# Designing a minibinder against methyltransferase-like protein 5

The target is methyltransferase-like protein 5 from Oesophagostomum dentatum.

Target sequence: MVGLDGKFVADLGCGCGMLMSTVALAHEPAAIIGFDIDKDALSICKENLEDLEVEDRCDLVRTDVLEMPHCFRSGFDVVIMNPPFGTKNNSGIDLNFVKSGLEILHTGGSLFSLHKSSTRDYILKTANKWENADAKCVAQLRWDLPATYKFHKKKSVDIDVDLVHYRKV

Starting minibinder: MMILTYYVRIFDEDDEETEEVVEVPVSEDMTVADFAEAKADLKEELEEENPDAKEIKASVRDLTLRRPRR

Structure prediction before any mutation:
Amino acid sequence: MVGLDGKFVADLGCGCGMLMSTVALAHEPAAIIGFDIDKDALSICKENLEDLEVEDRCDLVRTDVLEMPHCFRSGFDVVIMNPPFGTKNNSGIDLNFVKSGLEILHTGGSLFSLHKSSTRDYILKTANKWENADAKCVAQLRWDLPATYKFHKKKSVDIDVDLVHYRKV
Amino acid sequence: MMILTYYVRIFDEDDEETEEVVEVPVSEDMTVADFAEAKADLKEELEEENPDAKEIKASVRDLTLRRPRR
């Protein structure tokens, strides 16, 4: 990512704040706002931001990311997200997050989203058919998830994840 | 009309903290830049009201749409 200092940054589906806290620790954005529908996740996020002493630089808004308030439209320079991964039975949930992110992004702005590497061709093919964005995979990451059989639906602990860049046109 | 709800932490010289929840009405036409400005304005007001505070931290906790009752 190039030039986050002085930028308006949004973290869509911020959860407990992993992405937004990383930005707040490494950069000097003009504003960083995390959005999530889950009240409990936001409570944990607030505590995490306080522990890292970056809470004064971060704001949290409880909302359904798929129904973003109008006041945020075209307001951000950068959007970051780690949405729920799309699957065969839940295809497009991650791309719906991306669509919402593109709505709040300035024209020419950048959106960065994580997706399962196994869905790369689908993600890029689908997004590049949209008239308002150019999508490309810019990195591949190894994602090691803790395995807790009793409480997890995922079949895999080690998955490859793509970082996909969308530029709003 | 929208309401910004801030979580405010005020620290004195002994690092004892007071916590407050502050609601600030804002226009539905506000921008992201207006959002950042509203926080700076609130912090300035709190500093004037708490001249002995060592530090004041403020963060948005919620943004809600409220309609006037008819």
């Amino acid at each position: 990512m190039v030039g986050l200092d002085g930028k308006f940054v949004a973290d869509l589906g911020c959860g407990c704040g992993m992405l937004m806290s990383t930005v707040a620790l490494a950069h000097e954005p003009a504003a960083i706002i995390g959005f999530d529908i889950d009240k409990d996740a936001l409570s944990i996020c607030k505590e995490n931001l306080e522990d890292l002493e970056v809470e004064d630089r971060c704001d949290l808004v409880r909302t359904d990311v798929l129904e973003m308030p109008h006041c945020f439209r075209s307001g951000f320079d950068v959007v970051i997200m780690n949405p729920p991964f799309g699957t065969k039975n839940n295809s497009g949930i991650d791309l719906n997050f991306v669509k919402s992110g593109l709505e709040i992004l300035h024209t020419g702005g950048s959106l960065f989203s994580l997706h399962k590497s196994s869905t790369r061709d689908y993600i890029l093919k689908t997004a590049n058919k949209w008239e308002n964005a150019d999508a490309k995979c810019v990195a591949q990451l190894r994602w090691d998830l803790p395995a807790t059989y009793k409480f997890h639906k995922k079949k895999s602990v080690d998955i490859d994840v793509d970082l996909v860049h969308y530029r709003k046109v | 009309m929208m309401i910004l709800t801030y979580y405010v932490r005020i620290f004195d010289e002994d690092d004892e903290e007071t916590e407050e929840v502050v609601e600030v009405p804002v226009s539905e036409d506000m921008t992201v830049a207006d959002f950042a400005e509203a926080k700076a304005d609130l912090k300035e007001e709190l500093e004037e009201e708490n001249p002995d505070a060592k530090e004041i931290k403020a963060s948005v906790r919620d943004l809600t749409l409220r309609r006037p009752r008819r």

All structures and effects described here come from computation, and none has been measured in an experiment.

## The first helix and nearby backbone

The first mutant, Glu28His + Phe35Ile, is predicted to diminish binding relative to the parent, meaning the best design so far. The binder's Phe35, on its first helix, lies against target Ile33, Asp59, Val61 and Phe72, while its loop residue Glu28 only grazes target Cys71. The mutant cannot be placed on the target with confidence. A shorter, branched side chain may fit that largely hydrophobic surface poorly, but the two replacements cannot be judged separately.

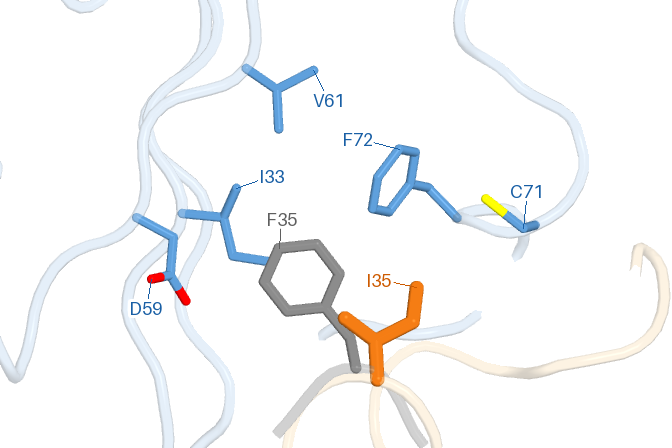
Phe35Ile near target Ile33, Asp59, Val61 and Phe72, with the old side chain in gray, the new one in orange and target residues in blue. Throughout, dashed lines are the polar contacts of just the one model drawn; the text goes by what most predictions agree on, which may be fewer bonds.

Ala58Ile is expected to reduce affinity sharply. The binder's Ala58, on its third strand, hydrogen bonds through its backbone to target Asp56, and with isoleucine no reliable complex emerges. Backbone bonds need a close approach, which a bulkier side chain may obstruct.

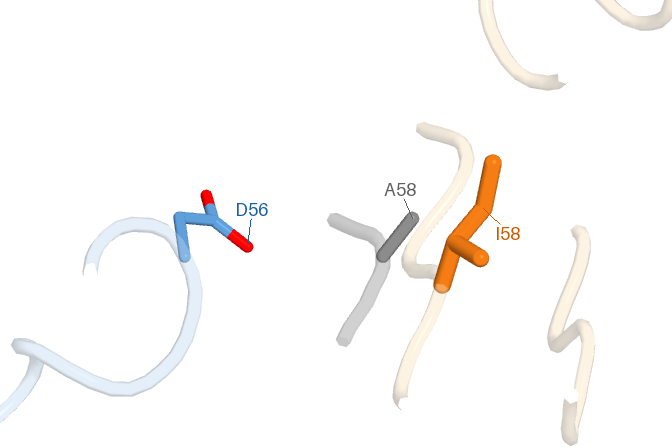
Ala58Ile beside target Asp56.

Met30Arg is expected to be a weaker binder. The parent's loop residue Met30 rests on target Cys71, whereas the mutant's position on the target is uncertain. A flexible, nonpolar methionine plausibly suits this spot better than a large charged group.

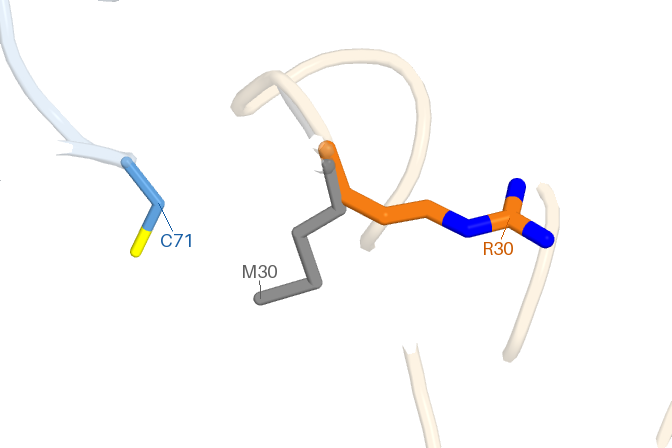
Met30Arg beside target Cys71.

Phe35Met is predicted to boost binding, and it becomes the parent. The binder's new methionine keeps the contacts with target Ile33, Asp59 and Phe72 but gives up Val61, so added contact does not explain the gain. An unbranched, flexible chain may settle into this surface more comfortably than a rigid ring.

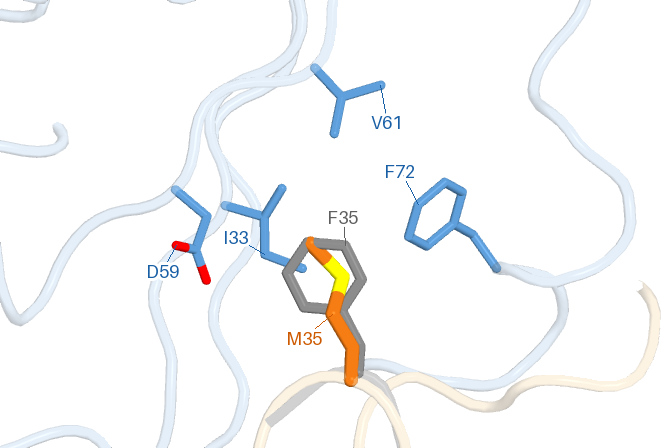
Phe35Met among target Ile33, Asp59, Val61 and Phe72.

## The third strand and the aromatic patch

Lys43Asn + Ser59Asp is predicted to be severely damaging. In the parent, helix residue Lys43 forms a salt bridge with target Asp56, and Ser59 on the third strand just brushes target Glu55, Cys58 and Asp59. The mutant has no dependable binding geometry. It removes a positive charge and adds a negative one beside an acidic surface, so both replacements could contribute.

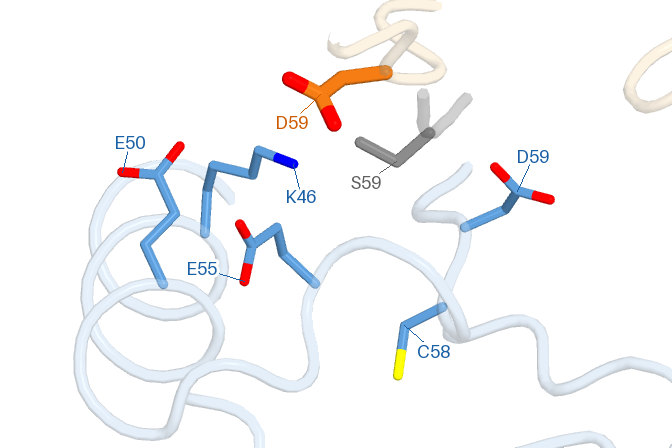
Ser59Asp near target Lys46, Glu50, Glu55, Cys58 and Asp59.

Ser59Ile is expected to enhance affinity and is carried forward. Where the binder's serine made only glancing contact, isoleucine sits against target Glu55, Cys58, Asp59 and Leu60. The binder's Lys39 also gains a hydrogen bond to the backbone of target Cys58. Isoleucine favors strand geometry and probably fills space that serine leaves empty. Even acidic neighbors offer carbon atoms for such packing.

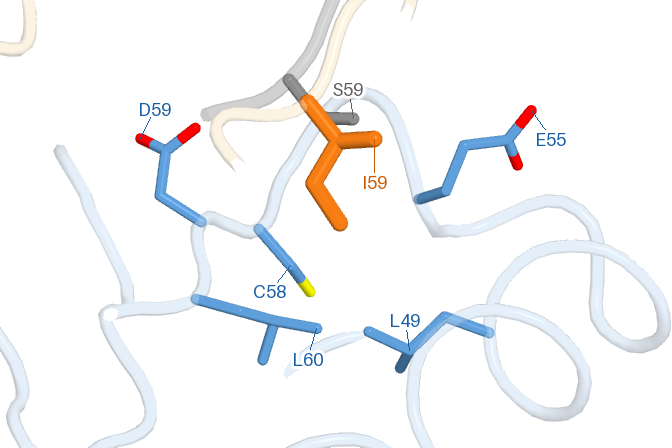
Ser59Ile among target Leu49, Glu55, Cys58, Asp59 and Leu60.

Glu19Arg + Val32Ile is expected to be a stronger binder, and both replacements enter the parent. On the binder's second strand, Glu19 sat near the like-charged target Glu50. Arg19 turns that pairing into a salt bridge, although it lies near the positive target Lys46. On the helix, Ile32 keeps valine's contacts with target Phe8, Phe72, Gly75 and Phe76, an aromatic patch, and also reaches target Ile33. Either the charge reversal or the extra packing could account for the gain.

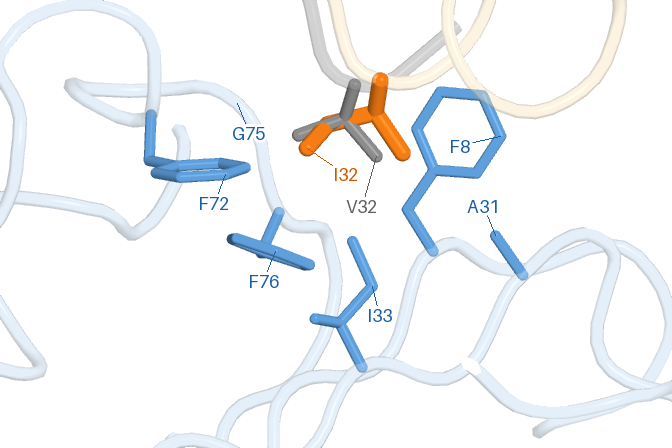
Val32Ile among target Phe8, Ile33, Phe72, Gly75 and Phe76.

Ala58Asn + Ile59Ser is predicted to diminish binding greatly. The binder's Asn58 loses the backbone hydrogen bond to target Asp56, and Ser59 only skims the surface where isoleucine met target Lys46, Glu55, Cys58, Asp59 and Leu60. Binder Lys39 loses its bond to the target Cys58 backbone, and binder Lys43 its salt bridge with target Asp56. A salt bridge gained between binder Lys57 and target Glu55 does not make up for this. Serine was already the poorer choice at 59, so the share due to Asn58 is unclear.

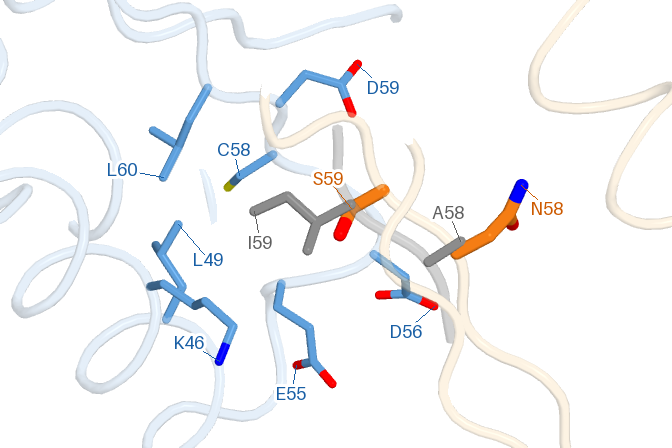
Ala58Asn + Ile59Ser near target Lys46, Glu55, Asp56, Cys58, Asp59 and Leu60.

A large drop in affinity is expected for Ile32Phe + Val60Ile. The parent's Ile32 occupies the aromatic patch, while its Val60 lies against target Asp59 and forms backbone hydrogen bonds with Asp59 and Leu60, pairing the third strand with a target strand. The mutant cannot be positioned reliably. Both replacements add bulk at existing contacts, so crowding at either is plausible.

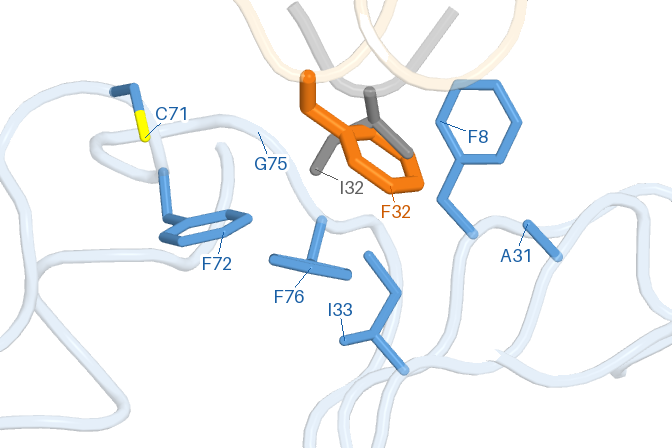
Ile32Phe among target Phe8, Ile33, Phe72, Gly75 and Phe76.

## The acidic surface and its surroundings

Lys57Arg + Arg61Gly is predicted to be advantageous and becomes the parent. Both positions lie on the binder's third strand. Lys57 rested on target Glu55 and Asp56, and Arg57 keeps those contacts while reaching Glu53 and forming salt bridges with both glutamates. Gly61 only grazes target Leu60, giving up arginine's packing on target Leu42 and its hydrogen bonds to target Ser43 and the target Lys39 backbone. The broad charged tip of Arg57, able to span two carboxylates, is an appealing explanation, but neither replacement is tested alone.

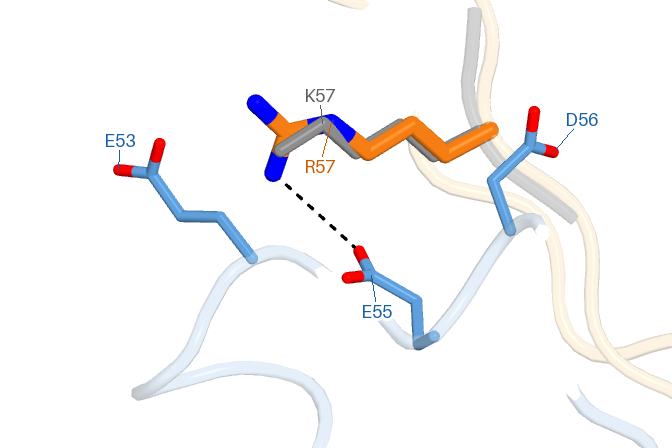
Lys57Arg beside target Glu53, Glu55 and Asp56.

Tyr7His + Glu48Ala is predicted to be tolerated, with no clear gain, so the parent stays. On the binder's first strand, histidine lies against target Lys46 as tyrosine did, suggesting that either ring can cover the lysine's long chain. Position 48, on the binder's helix, has no lasting contact with the target in either form.

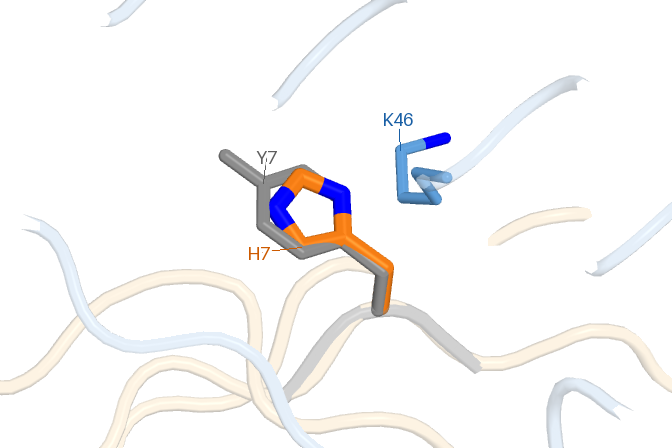
Tyr7His beside target Lys46.

Lys43Asn on its own is expected to reduce affinity. The shorter, neutral asparagine loses the salt bridge to target Asp56 and makes no stable contact in its place. The backbone hydrogen bond from binder Ala58 to the same aspartate also disappears, which suggests that the lysine helps hold the neighboring strand against the target.

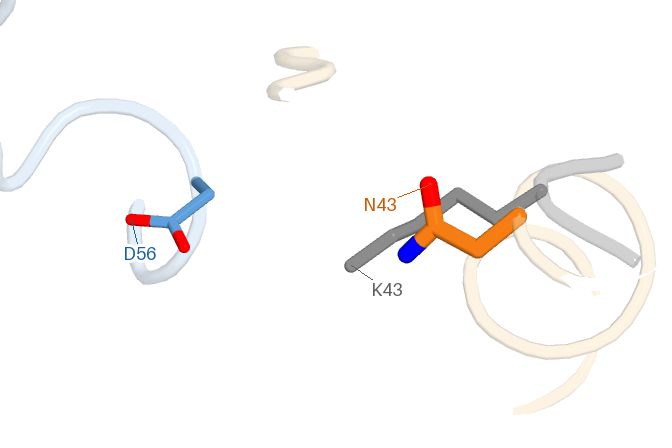
Lys43Asn near target Asp56.

Val60Ser + Asp62Val is expected to be a much weaker binder. On the binder's third strand, Ser60 preserves the backbone pairing and even adds hydrogen bonds to target Asp59 and the Leu60 backbone. Val62 only brushes target Arg62, whereas the aspartate lightly touched both Leu60 and Arg62. Farther away, binder Met2 loses contact with target Cys71. These changes do not readily explain so large a loss. Serine's lower strand preference or the removal of a negative charge near target Arg62 may matter, and extra hydrogen bonds evidently do not guarantee a better prediction.

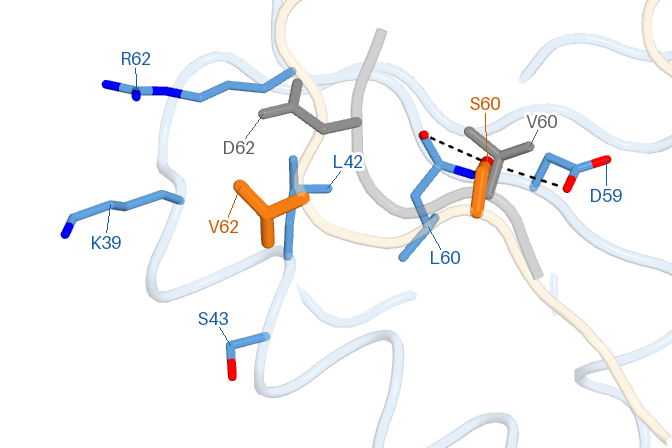
Val60Ser + Asp62Val near target Asp59, Leu60 and Arg62.

Lys43Tyr is predicted to diminish binding. The tyrosine makes only slight contact with target Asp56 and cannot form the salt bridge. Binder Arg57 and Ala58 also lose their contacts with that aspartate, although binder Lys39 now leans on it and hydrogen bonds to the backbone of target Glu55. Since a small and a large neutral residue both fall short at 43, the positive charge is probably what counts.

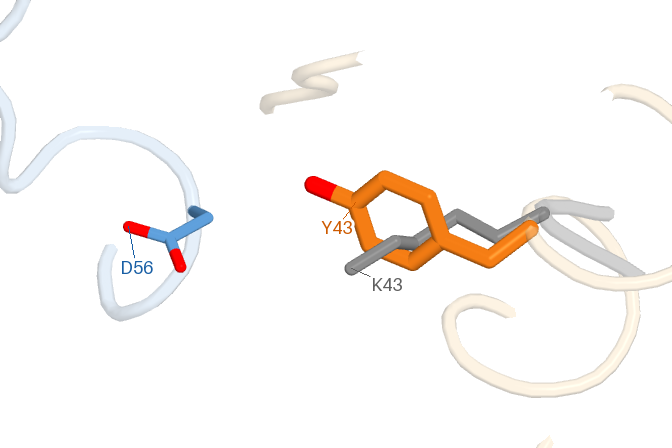
Lys43Tyr near target Asp56.

## The loops and the central contacts

Arg69Asn is predicted to leave binding essentially unchanged and is not kept. Neither side chain at this position in the binder's tail stays in contact with the target. Charge seems to matter mainly where it has a partner.

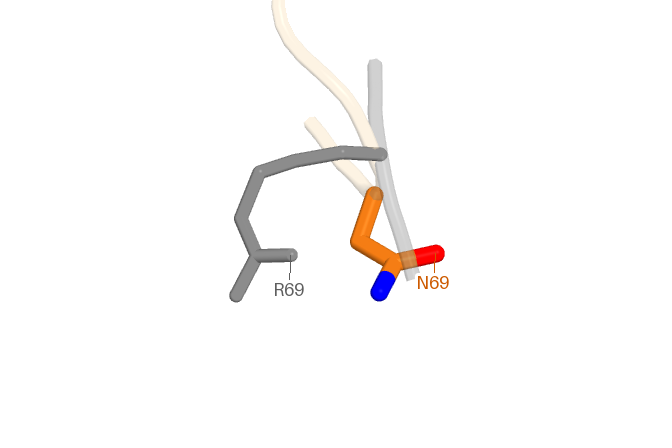
Arg69Asn, with no target residue near enough to be drawn.

Arg57Val + Leu63His is predicted to be highly damaging. Valine cannot reproduce the salt bridges from binder Arg57 to target Glu53 and Glu55. Farther along the third strand, histidine puts a polar ring where Leu63 lay against target Val61 and Phe72. No trustworthy arrangement of the complex is found, and the loss could arise at either end of the strand, or both.

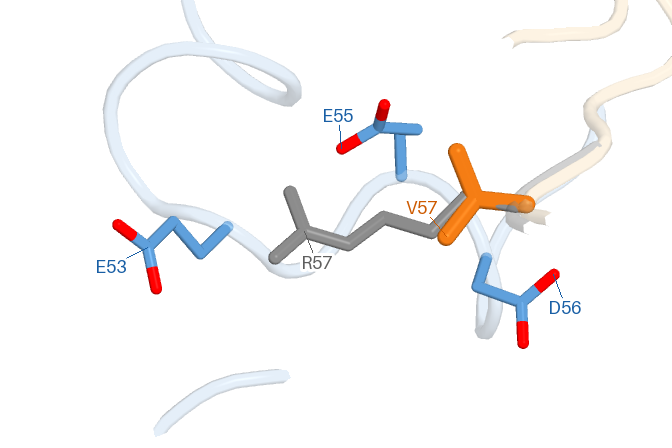
Arg57Val near target Glu53, Glu55 and Asp56.

Ile32Val is expected to make little difference to affinity, and the parent retains isoleucine. Both residues contact target Phe8, Phe72, Gly75 and Phe76, and in the mutant binder Lys43 also rests against target Asp56. This reversal suggests that the earlier gain from Glu19Arg + Val32Ile came mostly from Arg19, although the parent has changed since then.

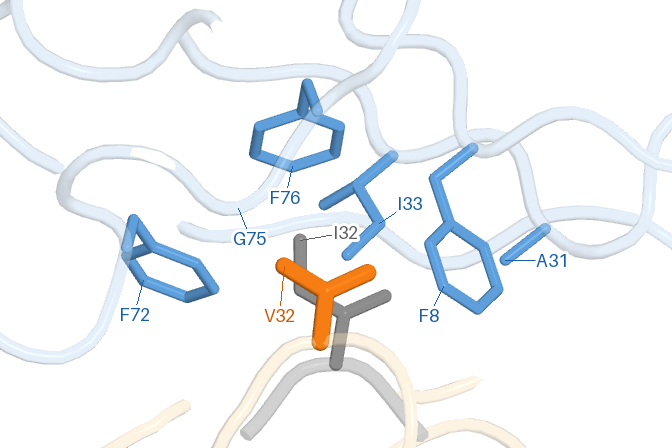
Ile32Val among target Phe8, Phe72, Gly75 and Phe76.

Ala58Leu is expected to be a weaker binder. The backbone hydrogen bond to target Asp56 survives, and binder Lys39 gains contact with that aspartate, so the contacts do not explain the decline. Every larger residue tried at 58 appears in a poorer mutant, which hints at limited room. Leucine may cost less than isoleucine because it branches farther from the backbone.

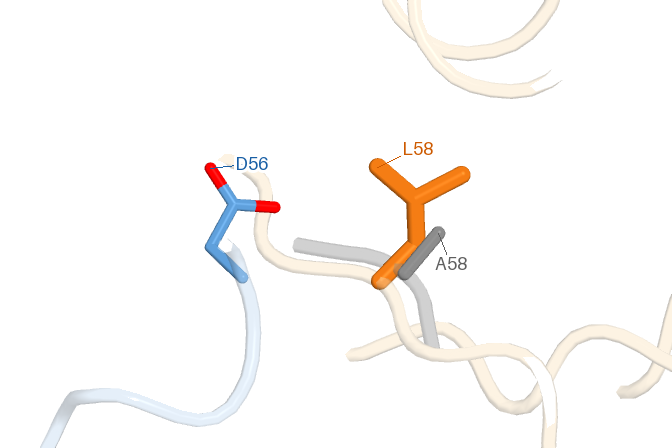
Ala58Leu beside target Asp56.

Met30Phe is predicted to reduce affinity. In this parent, Met30 only lightly touches target Cys71 and Phe72. Phenylalanine sits more firmly on Cys71, but binder Met2 loses its own contact with that cysteine. With arginine also disfavored, this loop position seems to prefer a slim, flexible, nonpolar side chain.

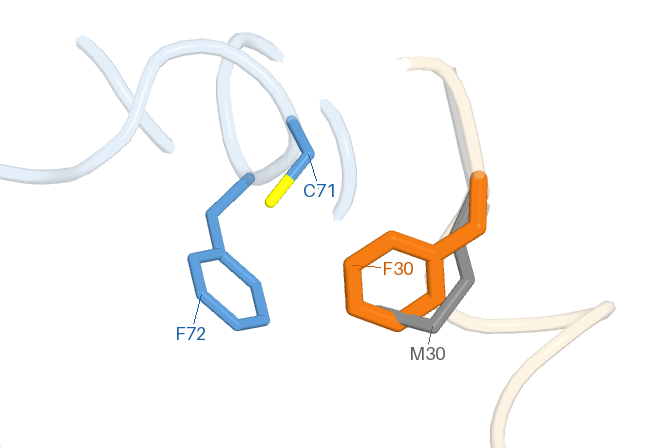
Met30Phe beside target Cys71 and Phe72.

## What the target wants from a binder

The best design carries Glu19Arg + Val32Ile + Phe35Met + Lys57Arg + Ser59Ile + Arg61Gly. It is expected to be a much stronger binder than the starting design, and its interface is modelled with confidence.

Final minibinder: MMILTYYVRIFDEDDEETREVVEVPVSEDMTIADMAEAKADLKEELEEENPDAKEIRAIVGDLTLRRPRR

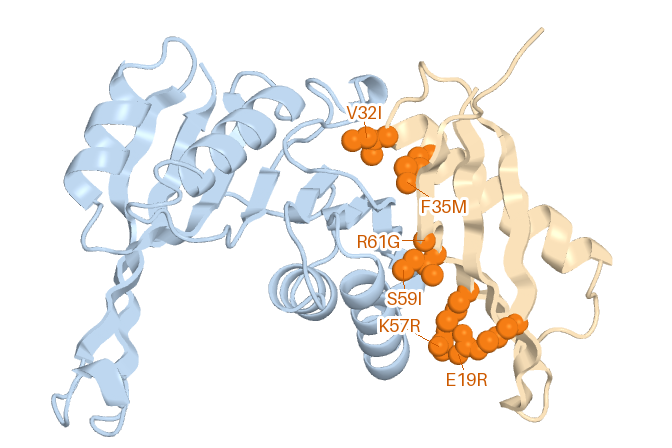
The whole final complex, with the target in pale blue, the binder in pale orange and the side chains that differ from the start as orange spheres.

The predictions favor a binder strand that lies close along target residues 56 to 60, with backbone hydrogen bonds from binder positions 58 and 60. Position 58 does best as a small alanine, and 59 as a hydrophobic isoleucine. Valine remains the choice at 60, though its alternatives were tried only alongside other replacements.

They also favor positive side chains facing the target's acidic residues. Binder Lys43 pairs with target Asp56, Arg57 with Glu53 and Glu55, and Arg19 with Glu50. Binder Arg9 and Lys39, never varied, add salt bridges to target Glu55 and Asp59.

On the hydrophobic surface, the predictions favor nonpolar residues of moderate size: valine or isoleucine at binder position 32 against target Phe8, Phe72 and Phe76, and methionine at 35 against target Ile33. Binder Leu63 covers target Val61 and Phe72, and binder Met2 meets target Cys71, with Met30 close by. Binder positions 48 and 69 appear permissive, and 7 seems to accept histidine as well as tyrosine.

The predictions argue against enlarging binder position 58, neutralizing 43, returning 59 to serine, or placing arginine or phenylalanine at 30. Less certainly, because the evidence comes from paired replacements, they disfavor an aromatic ring at 32, isoleucine at 35, an acidic residue at 59, loss of charge at 57 and a polar residue at 63.